Designing a minibinder against a VapC family toxin

The starting design is a helical minibinder of 67 residues that lays its first and third helices against the target, a type II toxin-antitoxin system VapC family toxin from uncultured Parolsenella sp.

Target sequence: MSMVIDTNVWIDMFDGDRPHSPSSIKSLQGLSRCGVDLLFAVTSVKDVHYMLMNKLKHVIREDTGTLEPSALAAASSYANACIEMMNSQATAIGVDMSDVWLAEKYCKQFSDFEDCLVIAAARRAHADCIVTNDERFLRQRLFAAMRPEEALCLAKG

Starting design: MDPKYMKMILNYFIQKLLDFVRGADDDDDDEDDEEELERLAEELRNAESQDELDEVFKKLLDRIMNR

Structure prediction before any mutation:
């Protein structure tokens, strides 16, 4: 059983301030204990890194009123370690040109091109579902998508 | 290097995890989790070297994914 973990769920793992962080952490830990193969689209890595850097800059600026070079270095070190952990605990789906061609077709029905790329990658990898908290992604019918807690129920069942 | 920023970041997320564990008071596994996170917060307060900070960081990340 394999599941593609969407960007917003990875960010929930590393940003405890997010409303879905508790359920996402608990659910991904449960999926790993069930022996589910966790996958991610390689393009999610840049988004996770970018979002973490923005969060960490915000946290530091709110506390100190400034962003010194050493603060940026610490933020970068944290974000890089999170990406390393992501890559150690899950498997990247590489990019393929066929994903672009399929995403162009899907975009006629579902407007978010980046999500269409994730769907195309998930289909090529033969994943059982995509795990996400994005409401628009959950409503589309191109590929099976569910919330982290629902994915955990499926894996247990 | 200036350890204060890494301490700030680690403390921020350790406290968010503590808030999560304390807020989920119906979960049987959370009492051990809270004790471990409190111990990690104490280790962070006492960390003075990069090696000590790296150890705290490794423990935090392991806890996020390997529990």

On binder helix 1, I9 and F13 meet the target's L56 and Y78, while Y12 and K16 make polar contacts around the target's D17. On helix 3, F57, L61 and M65 cover the target helix that runs through Y78, A81, M85 and Q89.

Nothing here is measured in a laboratory: both the structures and the outcomes are computed predictions. Each mutation is made in the binder, on the best design so far, called the current lead.

1. The first mutation is L to M at position 10, where the leucine rests against the target's Y78. The mutant ranks lower than the starting design. Methionine still touches that ring, and other contacts shift, with binder F13 leaving target D15. A branched, less flexible side chain may pack more steadily here.

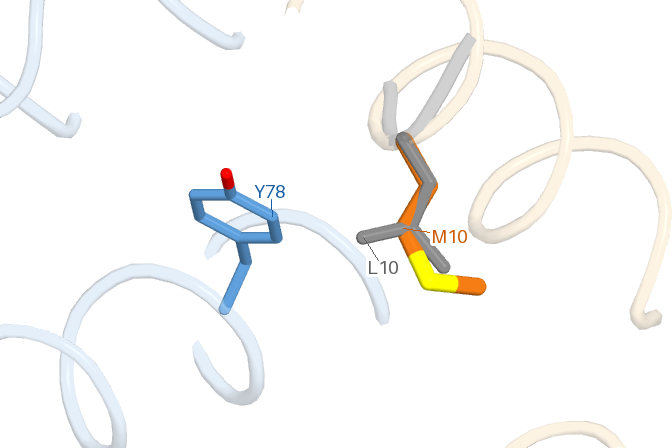
L to M at position 10 beside target Y78, with the old side chain gray, the new one orange and target residues blue. Only one of the repeated predictions is pictured each time, with dashes for its possible hydrogen bonds; some don't hold up in repeat predictions, and the text doesn't count them.

2. Binder I9 sits among the target's L56, I60, A74 and Y78. With I to F at position 9, the design is predicted to bind worse. The ring also reaches target V59 and A75, but binder Y5, M6 and M8 lose their respective contacts with target I60, A74 and T64. The extra bulk probably unsettles its neighbours.

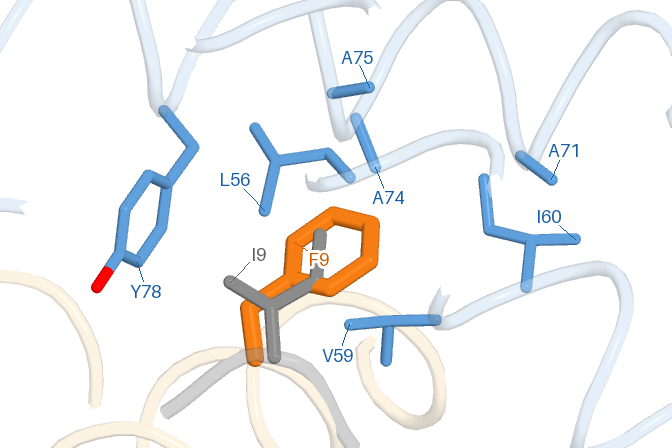
I to F at position 9, among target L56, V59, I60, A74, A75 and Y78.

3. K to T at position 16 replaces a lysine that lies against target G16 and forms a salt bridge with target D17. The result is a predicted loss. Threonine keeps only the glycine contact, which suggests that the length and positive charge of lysine matter opposite the aspartate.

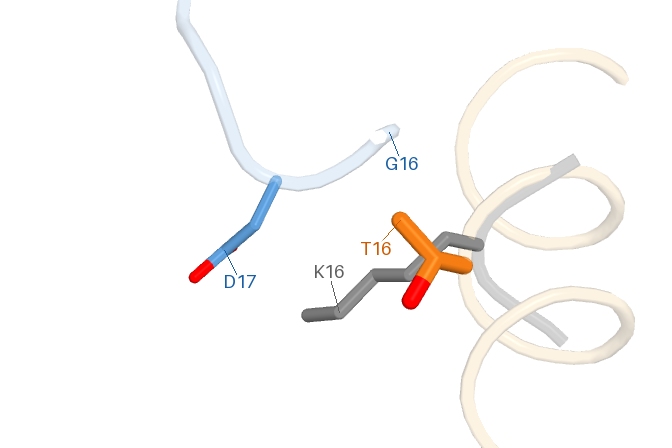
K to T at position 16, with target G16 and D17.

4. In a binder loop, D to N at position 27 neutralizes a residue that only grazes target K26. The ranking is essentially unchanged, and the starting design remains the current lead. Asparagine finds no lasting partner, and the original contact seems to contribute little.

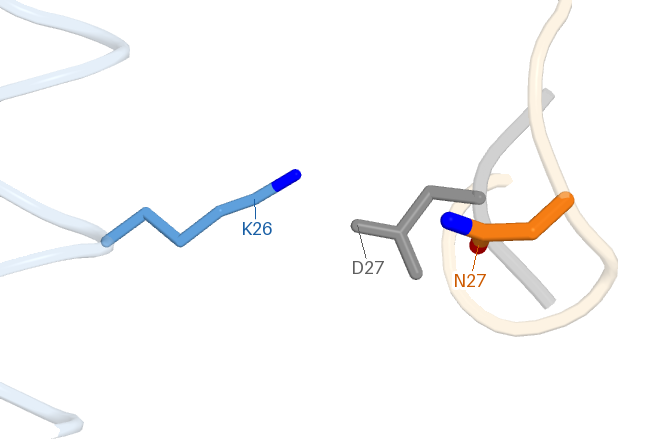
D to N at position 27, near target K26.

5. On helix 3, L to V at position 61 shortens a side chain that touches target A81 and M85. This mutant is predicted to bind far worse. It cannot be placed reliably on the target, so there are no new contacts to read. Valine may fall short of the surface, and it also suits helices less well than leucine.

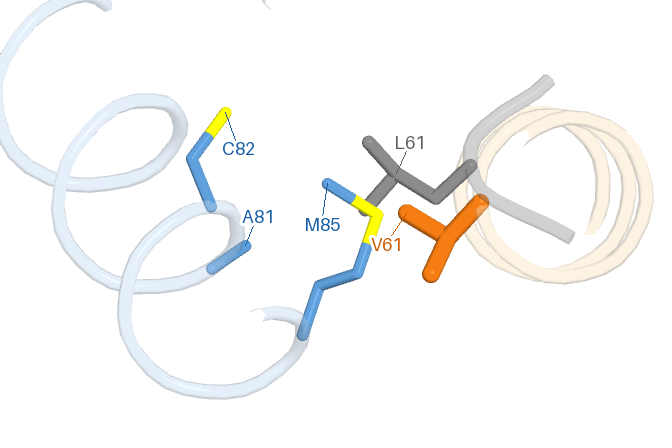
L to V at position 61, with target A81, C82 and M85.

6. I to V at position 9 trims a carbon from the isoleucine lodged among target L56, I60, A74 and Y78. The mutant underperforms badly in silico. No dependable bound arrangement emerges, so an underfilled hydrophobic pocket is only a plausible explanation.

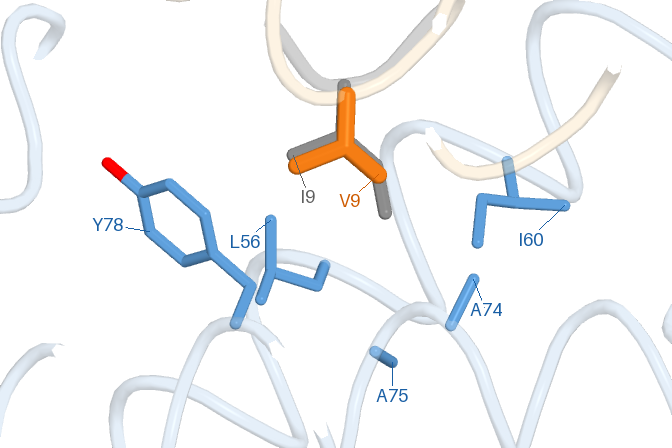
I to V at position 9, with target L56, I60, A74, A75 and Y78.

7. Near the end of helix 1, binder F20 leans on target P22. The mutation F to I at position 20 gives a predicted gain, and this mutant becomes the current lead. Isoleucine keeps the proline contact and adds target G16, perhaps because a compact aliphatic group settles closer to that loop than a ring can.

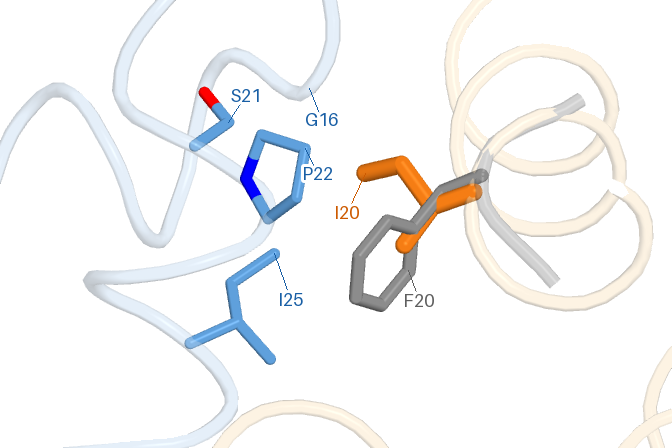
F to I at position 20, with target G16, S21, P22 and I25.

8. I to V at position 9 is now made on the new lead, whose isoleucine still meets target L56, I60, A74 and Y78. It ranks far lower. Valine retains the other partners but loses A74, supporting the idea that this pocket needs the full reach of isoleucine.

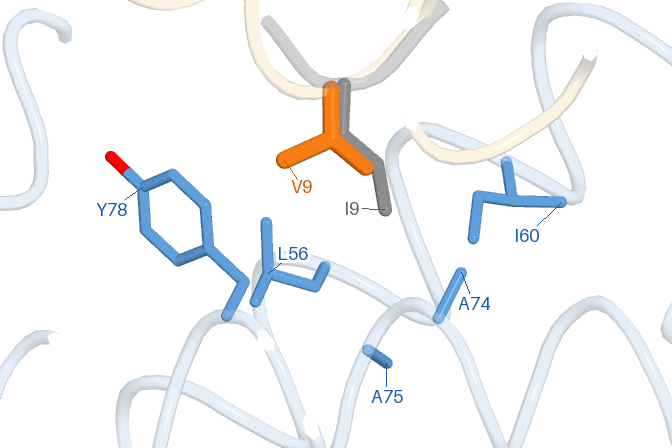
I to V at position 9, surrounded by target L56, I60, A74, A75 and Y78.

9. L to Y at position 61 replaces a leucine that, in the current lead, contacts target F14, A81, C82 and M85. The mutant outperforms the lead in silico and takes its place. Tyrosine stays against target F14 and M85 and hydrogen bonds to target Y78, while binder F57 picks up target C82. A large ring with a polar tip appears to suit this mostly hydrophobic patch, though shifts elsewhere may contribute.

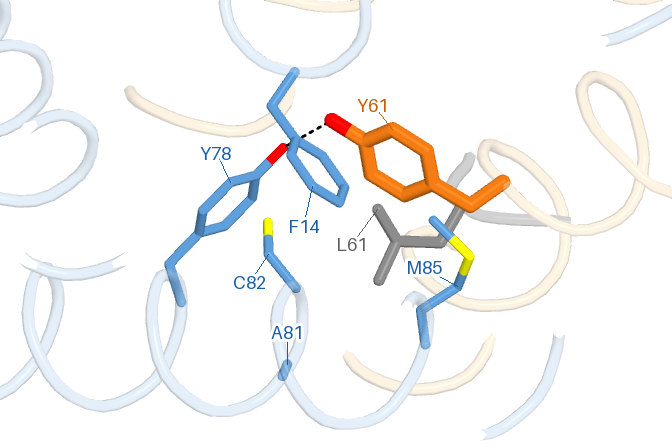
L to Y at position 61, with target F14, Y78, A81, C82 and M85.

10. Binder K4 makes only glancing contact with target E68. K to Y at position 4 leaves predicted binding about level and is not kept. The tyrosine hydrogen bonds to target D63, while binder Y12 switches its hydrogen bond from target K55 to D17 and binder M8 leaves target T64. The gains and losses may cancel.

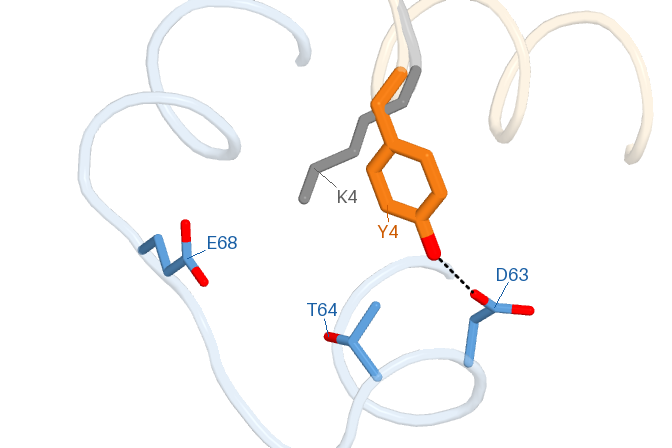
K to Y at position 4, with target D63, T64 and E68.

11. D to N at position 26 alters a loop residue with no consistent partner on the target. The mutant ranks alongside the current lead, which stays. Asparagine makes no stable contact either, so the charge here probably matters little.

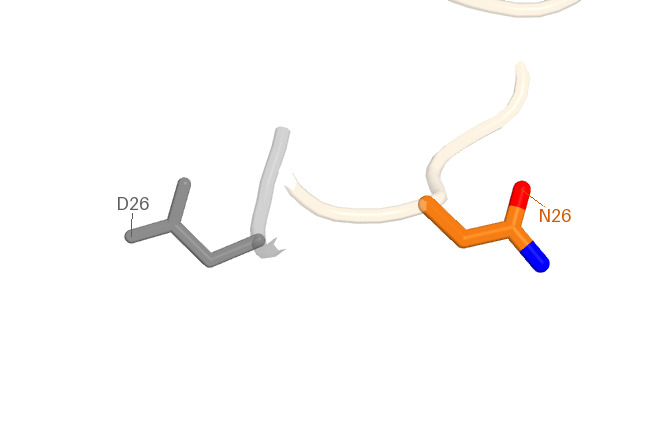
D to N at position 26, with the old binder laid onto the new pose and no target residue near enough to draw.

12. In the current lead, binder D27 forms a salt bridge with target K26, and D to E at position 27 lengthens that acidic side chain. There is no appreciable predicted change, and aspartate stays. Glutamate does not hold the bridge, again suggesting that this loop contact is dispensable.

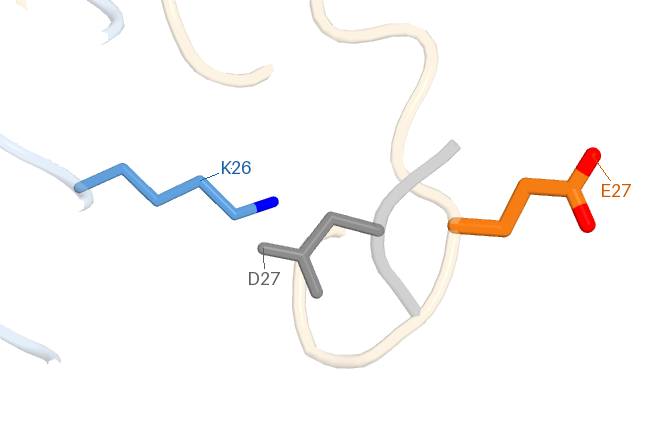
D to E at position 27, near target K26.

13. I to L at position 64 moves the branch point of a side chain resting on target M13. The two designs rank about equally, and isoleucine is retained. Leucine gives up that packing, and a backbone hydrogen bond to target Q29 appears, possibly an even trade.

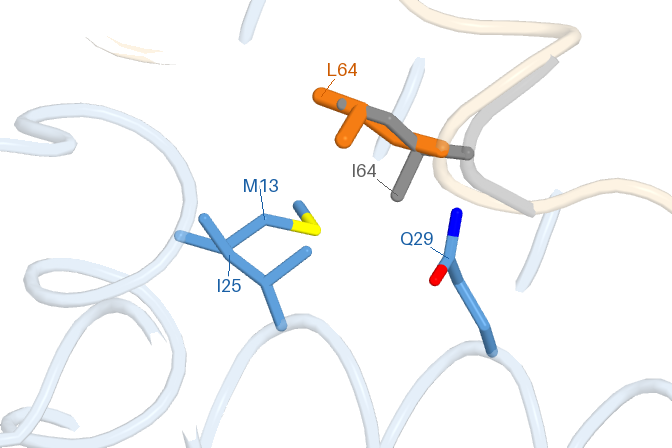
I to L at position 64, with target M13, I25 and Q29.

14. The ring of binder F57 covers target Y78, A81 and C82. F to L at position 57 brings a predicted loss. Leucine reaches the tyrosine and alanine but misses the cysteine, so it likely covers too little of this patch.

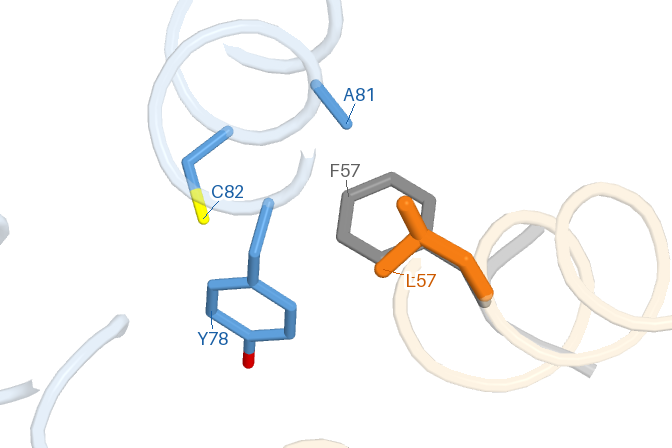
F to L at position 57, with target Y78, A81 and C82.

15. Y to E at position 12 replaces a tyrosine that lies along target K55 and V59 and hydrogen bonds to the lysine. The predicted loss is large, and the binder's placement becomes uncertain. Glutamate could in principle pair with lysine, but it removes the ring's packing surface and may be repelled by nearby target D17.

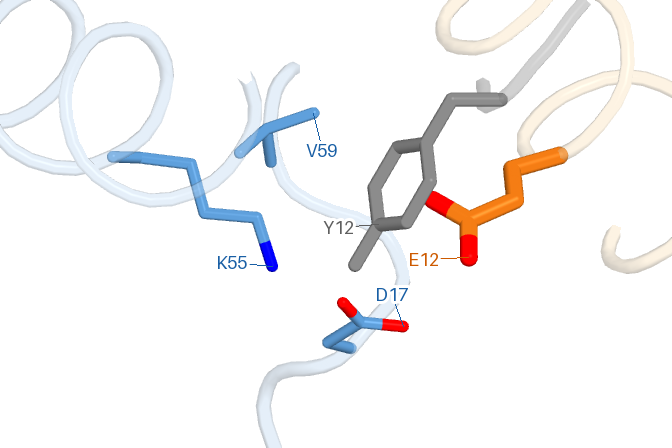
Y to E at position 12, with target D17, K55 and V59.

16. Binder Y61 touches target F14 and M85 and hydrogen bonds to target Y78. With Y to P at position 61, the design underperforms in silico. Proline keeps only the methionine contact. Like valine, it probably lacks reach, and it may also distort helix 3.

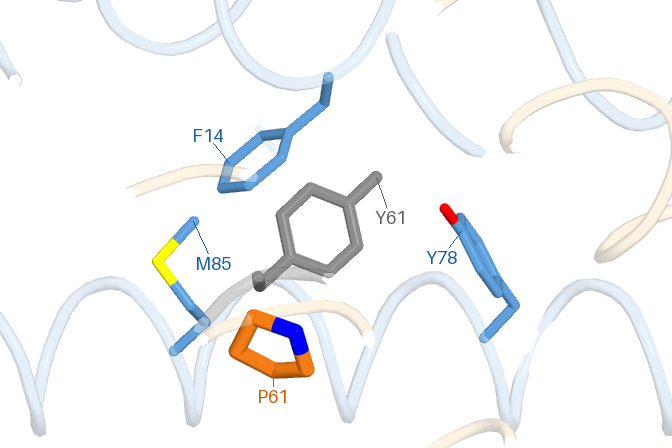
Y to P at position 61, with target F14, Y78 and M85.

17. F to Y at position 57 adds a hydroxyl to the ring lying on target Y78, A81 and C82. The mutant ranks lower. Tyrosine keeps this packing and adds hydrogen bonds to the backbone of target A81 and C82, so its own contacts do not explain the result. Burying the hydroxyl may cost more than those bonds return.

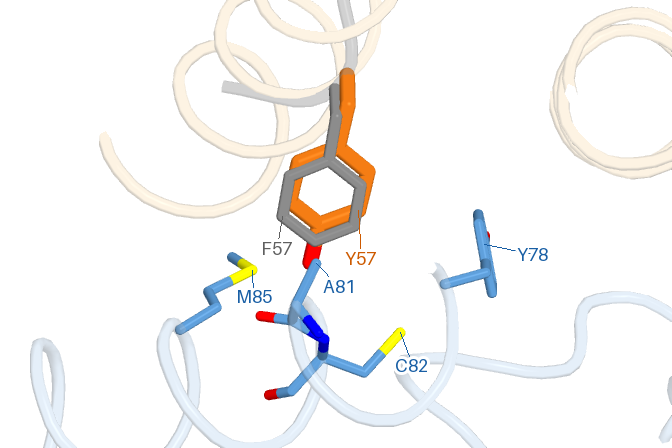
F to Y at position 57, with target Y78, A81, C82 and M85.

18. L to Y at position 17 enlarges a helix 1 residue that just brushes target I25. The mutant is predicted to bind better and becomes the current lead. Tyrosine sits against that isoleucine and hydrogen bonds to the backbone of target M13, apparently spanning a gap that leucine leaves open.

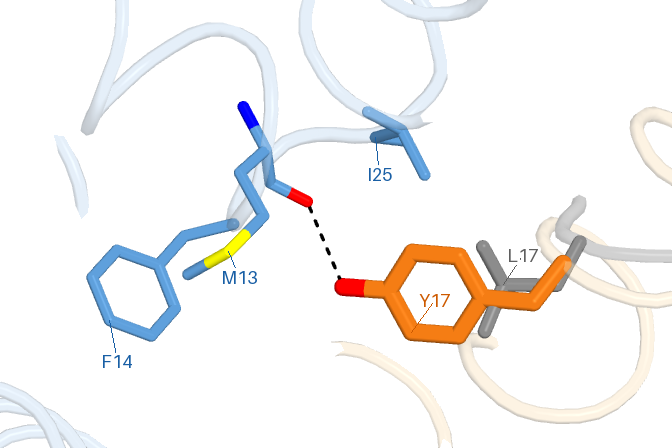
L to Y at position 17, with target M13, F14 and I25.

The best design overall carries L to Y at position 17, F to I at position 20 and L to Y at position 61. It ranks far higher than the starting design, and its interface is predicted with confidence.

Final design: MDPKYMKMILNYFIQKYLDIVRGADDDDDDEDDEEELERLAEELRNAESQDELDEVFKKLYDRIMNR

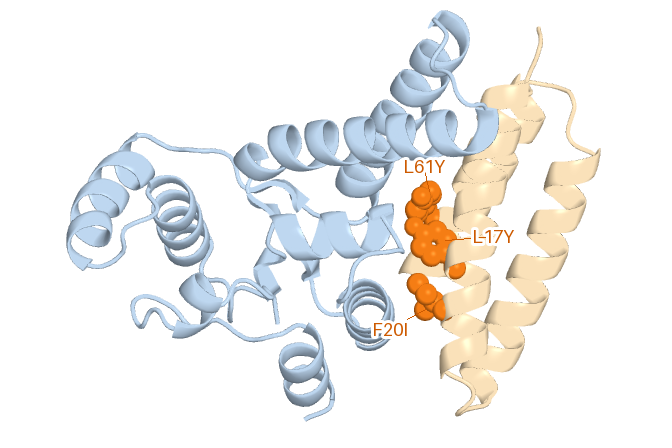
The whole final complex, with the target pale blue, the binder pale orange and the side chains that differ from the start as orange spheres.

Against this target, the predictions favor closely fitted hydrophobic side chains from binder helices 1 and 3, gathered around target Y78. Position 9 prefers isoleucine to both a smaller and a larger residue, position 10 prefers leucine to methionine, and position 57 prefers phenylalanine to leucine or tyrosine. Farther along helix 1, isoleucine at position 20 suits target G16 and P22.

The predictions also favor tyrosine at binder positions 12, 17 and 61, where it combines packing with a hydrogen bond to the target's K55, M13 backbone and Y78, respectively, and lysine at position 16 opposite target D17. They disfavor short side chains at positions 9, 16 and 61 and glutamate at position 12, and position 57 shows that added hydrogen bonds do not guarantee a predicted gain. The mutations tried at positions 4, 26, 27 and 64 make little difference, so the fit of the central helix faces appears to matter most.